The target is a glycoside-hydrolase family GH114 TIM-barrel domain-containing protein.

Target sequence: MNGGGFRITYQDQLTYNIWLAQEAHARDLSIGLKNDVDQVRDLVSYFDWAINEQCWEYNECNTLQPFITANKAVFNCEYKAHNNCLKAVQSKLSSILAPLELNGKNMKMCNGQGQLVSF

Starting nanobody, numbered sequentially along the chain: QVQLVESGGGSVQAGGSLRLSCAASGNTFRIVRMGWFRQAPGKEREGVAALLSFSGKTYYADSVKGRFTVSLDNAKNTVYLQMNSLKPEDTALYYCAADALRGGGFPVLDDEYDYWGQGTQVTVSA

Modelled complex:
């Protein structure tokens, strides 16, 4: 079943995310942008950090750079494999590998030396 | 949890009007999106109308434009579907669906709604 039977436009998503960030800040809460990499440049000034799924898998992590340039954290999670810890360190992403079939076990992280290590 | 309860269905002759209501209860904080769907016997469920509360933007299926109006009462967490100039082909089970802010997370605006009602029957006789 699609979204109300109607396609959500770029502007609808943008308006929603801006409204959401403003509502959070009005309540003295911080807020992170989850994915939505096509709108990062329009949203980075409204959000306090970013959370991303699989930008290494799909080779789109460069889209998140505006958060890093704005001195805001980017957290990334991969599910299948993670061979990009050196790039994650160089681009200042906080990156992990979390296998999909799991209850949180067998998770790994990129350390400061660009190595994928167990928690 | 959020519960959605539809009401206002019934039988009416062609040309008549009905107003459907969908009340959200439970741990709802604020409705952000609401949609009305319908399913006639032997047919697939189809979108009828939608409202994005954060912008006020509305959407309508071509078959109902100019006849149906969706609206939201934020104070009551209730959405309405005003159905005018009803036709026999409007006969269906009407469902509401919604996304709402609640503790623990923000809804994602995608192709799926978080909450669904059980439906209310609308029957339009010739």
């Amino acid at each position: 079943m699609n979204g109300g039977g109607f396609r959500i436009t770029y502007q609808d998503q943008l308006t929603y995310n801006i409204w959401l960030a403003q509502e959070a800040h009005a309540r003295d809460l911080s807020i992170g942008l989850k994915n939505d990499v096509d709108q990062v440049r329009d949203l980075v000034s409204y959000f306090d950090w970013a959370i991303n799924e699989q930008c290494w898998e799909y080779n789109e992590c460069n889209t998140l750079q505006p958060f890093i340039t704005a001195n805001k954290a980017v957290f990334n999670c991969e599910y299948k494999a993670h061979n990009n810890c050196l790039k994650a360190v160089q681009s200042k992403l906080s990156s992990i590998l979390a296998p999909l079939e799991l209850n949180g076990k067998n998770m790994k992280m990129c350390n400061g030396q660009g190595q994928l290590v167990s928690f | 949890q959020v519960q959605l309860v539809e009401s206002g269905g019934g039988s009416v002759q062609a040309g008549g009007s009905l107003r459907l209501s969908c009340a959200a209860s439970g741990n709802t904080f604020r409705i952000v999106r609401m949609g009305w769907f319908r399913q006639a016997p032997g047919k697939e469920r189809e979108g009828v109308a939608a409202l994005l509360s954060f912008s006020g933007k509305t959407y309508y299926a071509d078959s109902v434009k100019g006849r149906f109006t969706v609206s939201l009462d934020n104070a009551k967490n209730t959405v309405y579907l005003q159905m005018n100039s009803l036709k026999p082909e409007d006969t269906a089970l009407y469902y509401c669906a919604a996304d709402a802010l609640r503790g623990g997370g923000f809804p994602v605006l995608d192709d799926e709604y978080d909450y669904w009602g059980q439906g209310t029957q609308v029957t339009v006789s010739a």

All structures and effects on binding here are a model's predictions, not measurements.

## Variant 1

Would we regret ordering F106Y/V108A?

Result: No, predicted binding improves. In CDR3, Phe106 lies against target Leu20 and Ile31, whereas the more polar Tyr106 only grazes target Lys34. Position 108 has no lasting contact either way. Binder Leu109 gains target Ile8, while binder Arg30 loses both a salt bridge to target Glu23 and a presumably repulsive approach to target Arg27. These contacts do not clearly explain the gain. Both changes carry forward into the new parent.

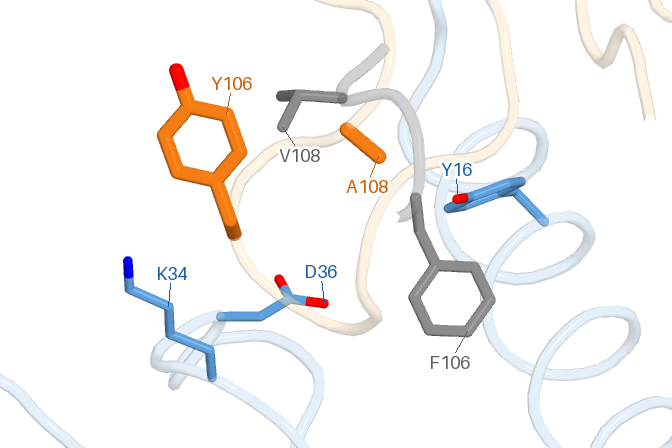
F106Y/V108A with target Tyr16, Lys34 and Asp36, showing old side chains in gray, new ones in orange and target residues in blue. These views use one predicted model apiece and draw its polar contacts as dashes; the text counts only contacts that most of the models share.

## Variant 2

True or false: R30I/D99R/G105S is predicted to bind less tightly than the parent.

Result: True, so the parent stays. CDR1's Arg30 rests on target Trp19, a contact the shorter Ile30 does not keep, and binder Leu101 moves from that ring to target Tyr16. In CDR3, position 99 remains unengaged, while Ser105 adds a hydrogen bond to the target's Gly32 backbone. Uncovering Trp19 may cost more than this bond returns.

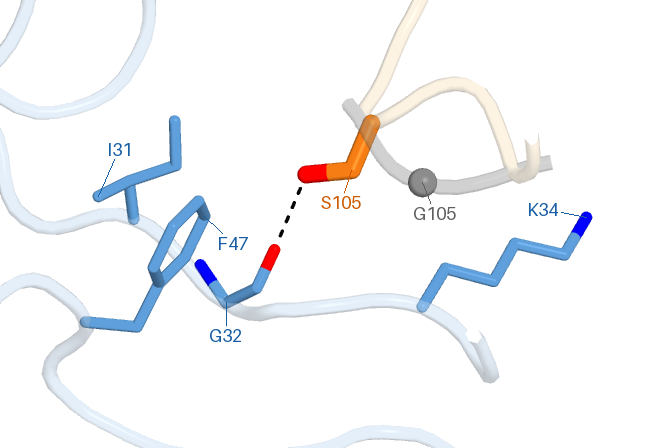
G105S with target Ile31, Gly32, Lys34 and Phe47.

## Variant 3

After F54R/R102E, does predicted binding go down?

Result: Yes, steeply, and the model cannot place the binder reliably. CDR2's Phe54 covers Thr15, Tyr16 and Trp19 on a target helix, a largely aromatic patch that may suit a ring better than charged arginine. Yet the charge reversal at CDR3's Arg102 could also matter, although that residue has no regular contact in the parent.

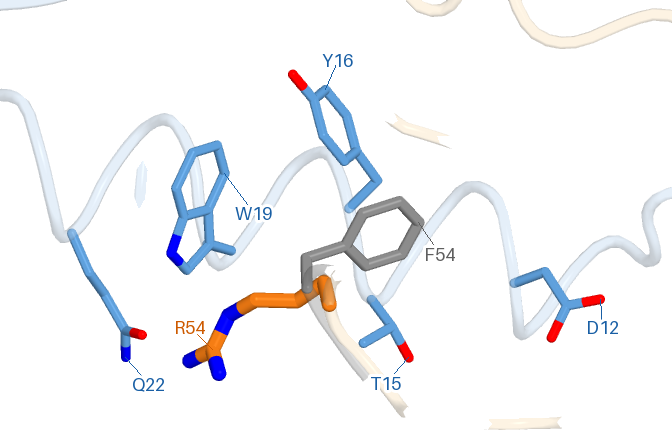
F54R with target Thr15, Tyr16 and Trp19.

## Variant 4

Does R102P/E112D gain or lose predicted affinity?

Result: It loses heavily, with no dependable placement. In the parent, Arg102 has no lasting contact and Glu112 only brushes target Met1, so contacts explain little. Proline restricts the backbone and might distort CDR3.

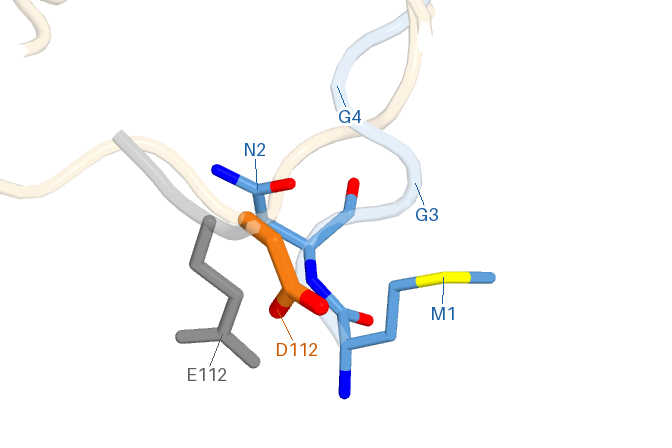
E112D with target Met1, Asn2, Gly3 and Gly4.

## Variant 5

Does predicted binding survive Y59K/R102N/A108L intact?

Result: No, it weakens greatly, and the binder's position becomes uncertain. CDR2's Tyr59 meets target Phe6 and hydrogen-bonds to target Asp12. Flexible lysine may replace that double service poorly. CDR3's Arg102 and Ala108 have no regular contacts to lose, but could affect the loop's shape.

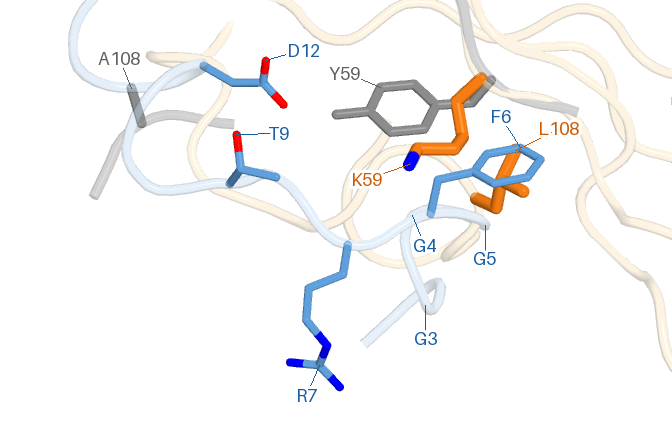
Y59K/A108L with target Gly5, Phe6, Arg7 and Asp12.

## Variant 6

Would we regret ordering G105Q/E112D/Y113D?

Result: Probably, since predicted binding is far worse and no trustworthy complex emerges. These CDR3 residues contribute little directly in the parent: Gly105 has no lasting contact, while Glu112 and Tyr113 skim target Met1 and Gly4. Losing glycine's flexibility or tyrosine's ring might unsettle the loop.

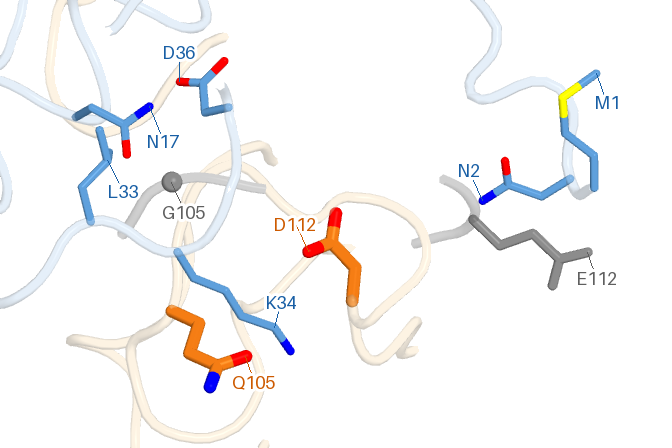
G105Q/E112D with target Met1, Asn2, Lys34 and Asp36.

## Variant 7

True or false: F54N/K57H/E112V is predicted to bind less tightly than the parent.

Result: True, by a wide margin, with no reliable docking. Asparagine removes the CDR2 ring covering target Thr15, Tyr16 and Trp19. Histidine, shorter and mostly neutral, is unlikely to preserve Lys57's salt bridge to target Asp12. Either seems costlier than replacing the binder's peripheral Glu112.

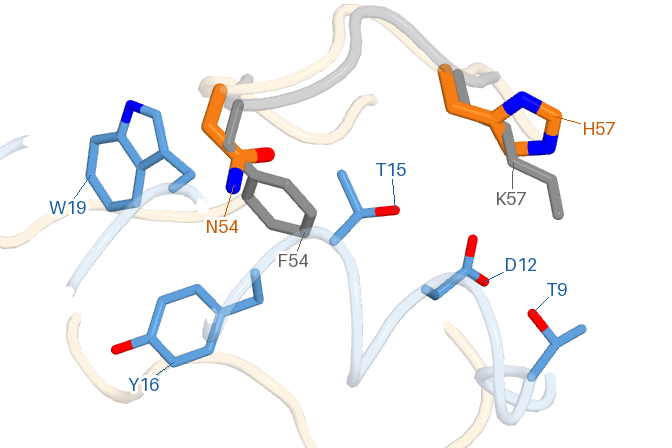
F54N/K57H with target Asp12, Thr15, Tyr16 and Trp19.

## Variant 8

After A50P/F54L/G103A, does predicted binding go down?

Result: Yes, sharply, leaving the arrangement unresolved. In CDR2, Ala50 touches target Phe6, and proline could disturb the backbone there. Leucine keeps position 54 hydrophobic but offers the target helix no flat ring. CDR3's Gly103 has no regular contact, though alanine would stiffen it. We cannot separate these effects.

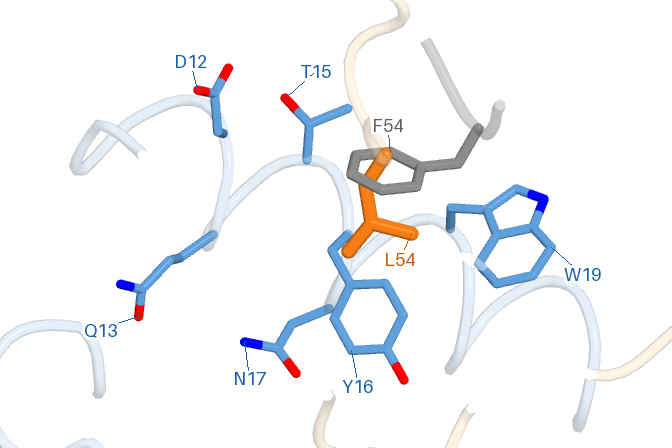
F54L with target Thr15, Tyr16 and Trp19.

## Variant 9

Does Y59K/G105V/Y106F gain or lose predicted affinity?

Result: It loses a great deal, and the binder shifts on the target. Lys59 still touches target Phe6, but exchanges tyrosine's hydrogen bond to target Asp12 for one to the target's Gly5 backbone. Val105 finds no lasting partner, and Phe106 returns to target Leu20. Recovering that hydrophobic contact apparently cannot offset the rest.

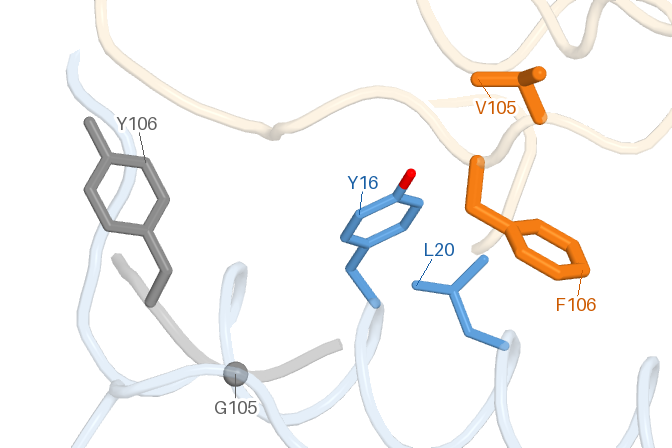
Y106F/G105V with target Tyr16 and Leu20.

## Variant 10

Does predicted binding survive F54W/L109P/D111A intact?

Result: Yes, and it improves. Trp54 still covers target Thr15, Tyr16 and Trp19, and adds hydrogen bonds to target Thr15 and the Asp12 backbone. Its indole offers both a broad face and a hydrogen-bond donor, which plausibly suits this partly polar patch.

In CDR3, Pro109 trades leucine's side-chain contacts with target Ile8 and Tyr16 for contact with target Arg7 and a backbone-to-backbone hydrogen bond with Ile8. Ala111 gives up a faint contact with target Asn2. The backbones of binder Gly105 and Tyr106 now bond to target Gln13 and Asn17, and Tyr106 meets target Tyr16. Proline may help organize the loop, but no change is tested alone. All three carry forward into the new parent.

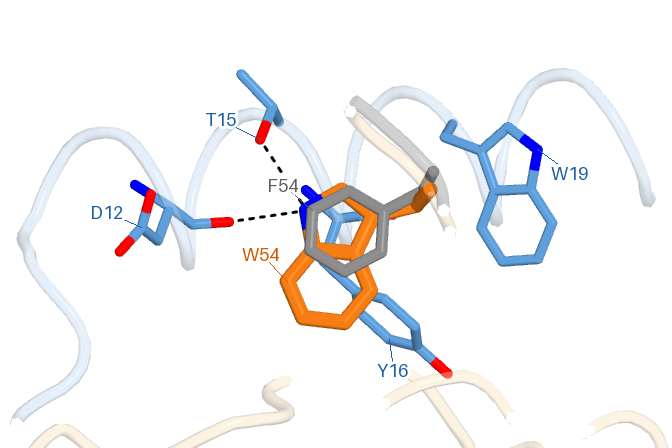
F54W with target Asp12, Thr15, Tyr16 and Trp19.

## Variant 11

Would we regret ordering R30D/R102I/Y106F?

Result: Probably, as predicted binding falls steeply and the model finds no convincing fit. In this parent, Arg30 lies on target Trp19, Arg102's backbone bonds to target Tyr16, and Tyr106 engages target Tyr16 and Asn17. Short, negative aspartate seems a poor partner for tryptophan, while the two CDR3 changes could disturb the loop's bonds indirectly.

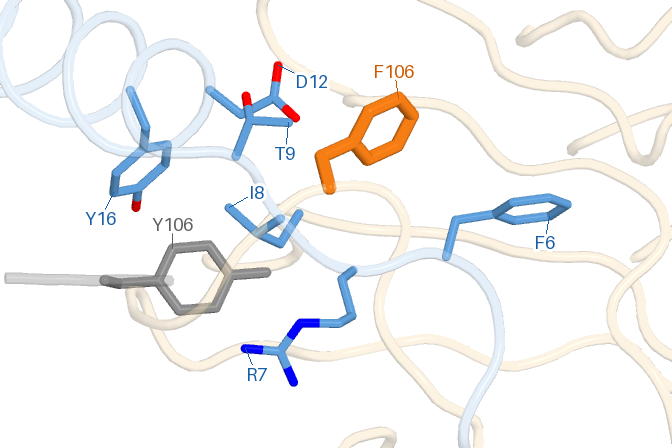
Y106F with target Phe6, Ile8, Asp12 and Tyr16.

## Variant 12

True or false: R30T/R102E is predicted to bind less tightly than the parent.

Result: True, much less tightly. Thr30 loses target Trp19, as does binder Leu101. Glu102 lacks arginine's backbone bond to target Tyr16, and binder Gly105 releases target Gln13 and Asn17. New contacts from binder Arg33 and Tyr106 apparently do not compensate. The losses beyond the changed positions suggest that CDR3 rearranges.

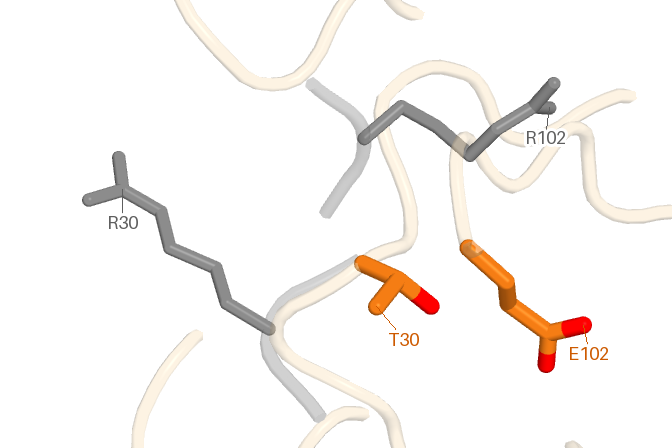
R102E/R30T, with no target residue near enough to be drawn.

## Variant 13

After G103Q/G105M/P109V, does predicted binding go down?

Result: Yes, a long way. Gln103 loses glycine's light contacts with the target helix. Met105 merely grazes target Tyr16, giving up the backbone bonds to target Gln13 and Asn17. Val109 keeps the bond to target Ile8, but binder Trp54 loses its bond to target Asp12. Larger residues at the two glycines may keep CDR3 from lying close to the helix.

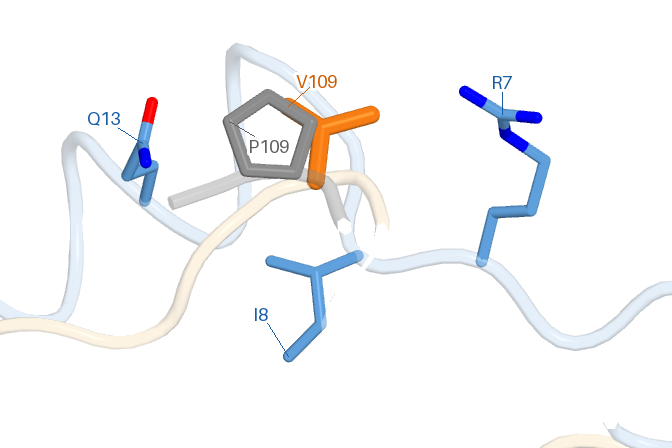
P109V with target Arg7, Ile8 and Gln13.

## Variant 14

Does Y59F/G105S/P107F gain or lose predicted affinity?

Result: It loses affinity. Phe59 retains target Phe6 but has no hydroxyl for target Asp12. Ser105 exchanges its bonds to target Gln13 and Asn17 for contact with target Asp36. Phe107 keeps proline's contacts with target Ile8 and Tyr16 but loses Gln13. Backbone bonds from binder Tyr106 and Pro109 also disappear, suggesting that hydrophobic contact cannot replace this network.

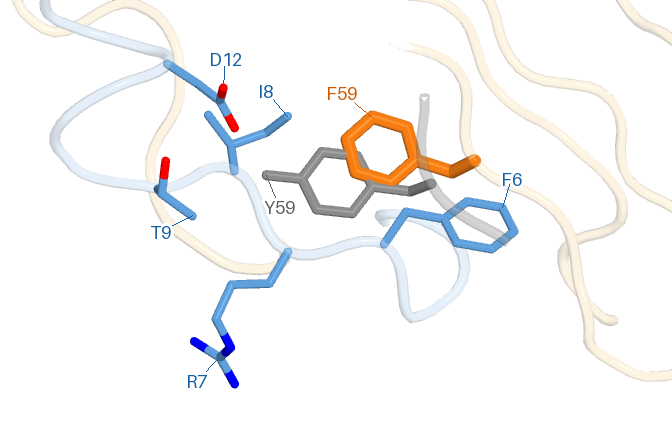
Y59F with target Phe6, Ile8 and Asp12.

## Variant 15

Does predicted binding survive W54Y/Y59K/G103H intact?

Result: No, it weakens severely, with no credible placement. Tyr54 is aromatic but may not reproduce tryptophan's bonds to target Asp12 and Thr15. Lys59 removes the ring beside target Phe6, and His103 adds bulk where glycine skims the target helix. Any of these could contribute.

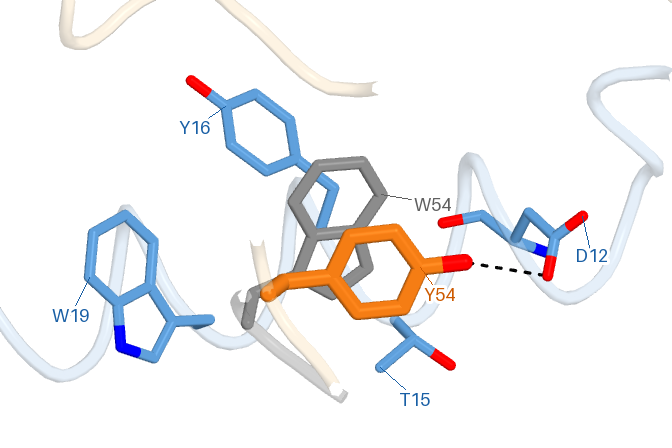
W54Y with target Asp12, Thr15, Tyr16 and Trp19.

## Variant 16

Would we regret ordering L52F/Y106W?

Result: Probably, because predicted binding is much worse and the complex is left undefined. CDR2's Leu52 sits against target Ile8 and Asp12, while CDR3's Tyr106 meets target Tyr16 and Asn17. Both replacements are larger, so crowding is a plausible cause.

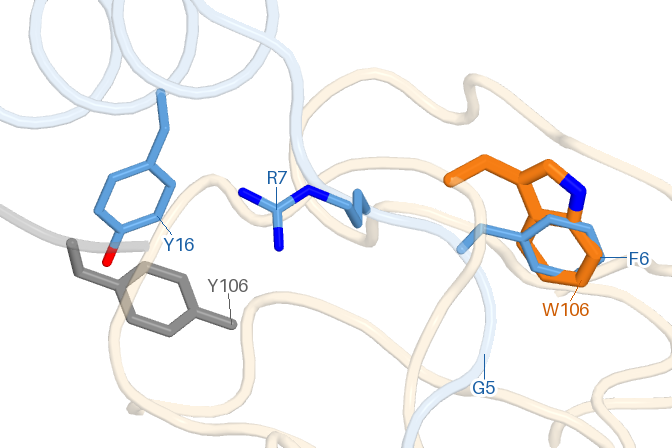
Y106W with target Phe6, Arg7 and Tyr16.

## What the predictions favor

The best design is variant 10, carrying F54W/F106Y/V108A/L109P/D111A. Its interface is confidently modelled, and its predicted binding is far better than the start's.

Final sequence: QVQLVESGGGSVQAGGSLRLSCAASGNTFRIVRMGWFRQAPGKEREGVAALLSWSGKTYYADSVKGRFTVSLDNAKNTVYLQMNSLKPEDTALYYCAADALRGGGYPAPDAEYDYWGQGTQVTVSA

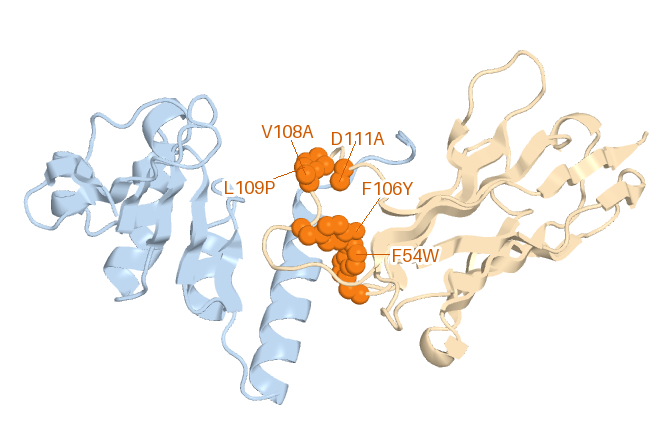
The final complex, with the target pale blue, the binder pale orange and side chains that differ from the start as orange spheres.

The predictions favor covering the target's Tyr16 and Trp19 with Trp54, supported by binder Arg30, Val32 and Leu101. Target Asp12 is served by Lys57's positive charge and Tyr59's hydroxyl. Nearer the target's N-terminus, binder Phe37, Ala50, Leu52 and the Tyr59 ring supply nonpolar surface.

CDR3 works largely through its backbone, bonding to target Ile8, Gln13, Tyr16 and Asn17. The favored loop has arginine at 102, glycines at 103 and 105, tyrosine at 106, and prolines at 107 and 109.

The changes to avoid are enlarging those glycines, replacing Arg30, Arg102 or Tyr59, putting anything smaller than tryptophan at 54, and adding bulk at 52 or 106. Since changes always come in groups, these preferences remain inferences about individual positions.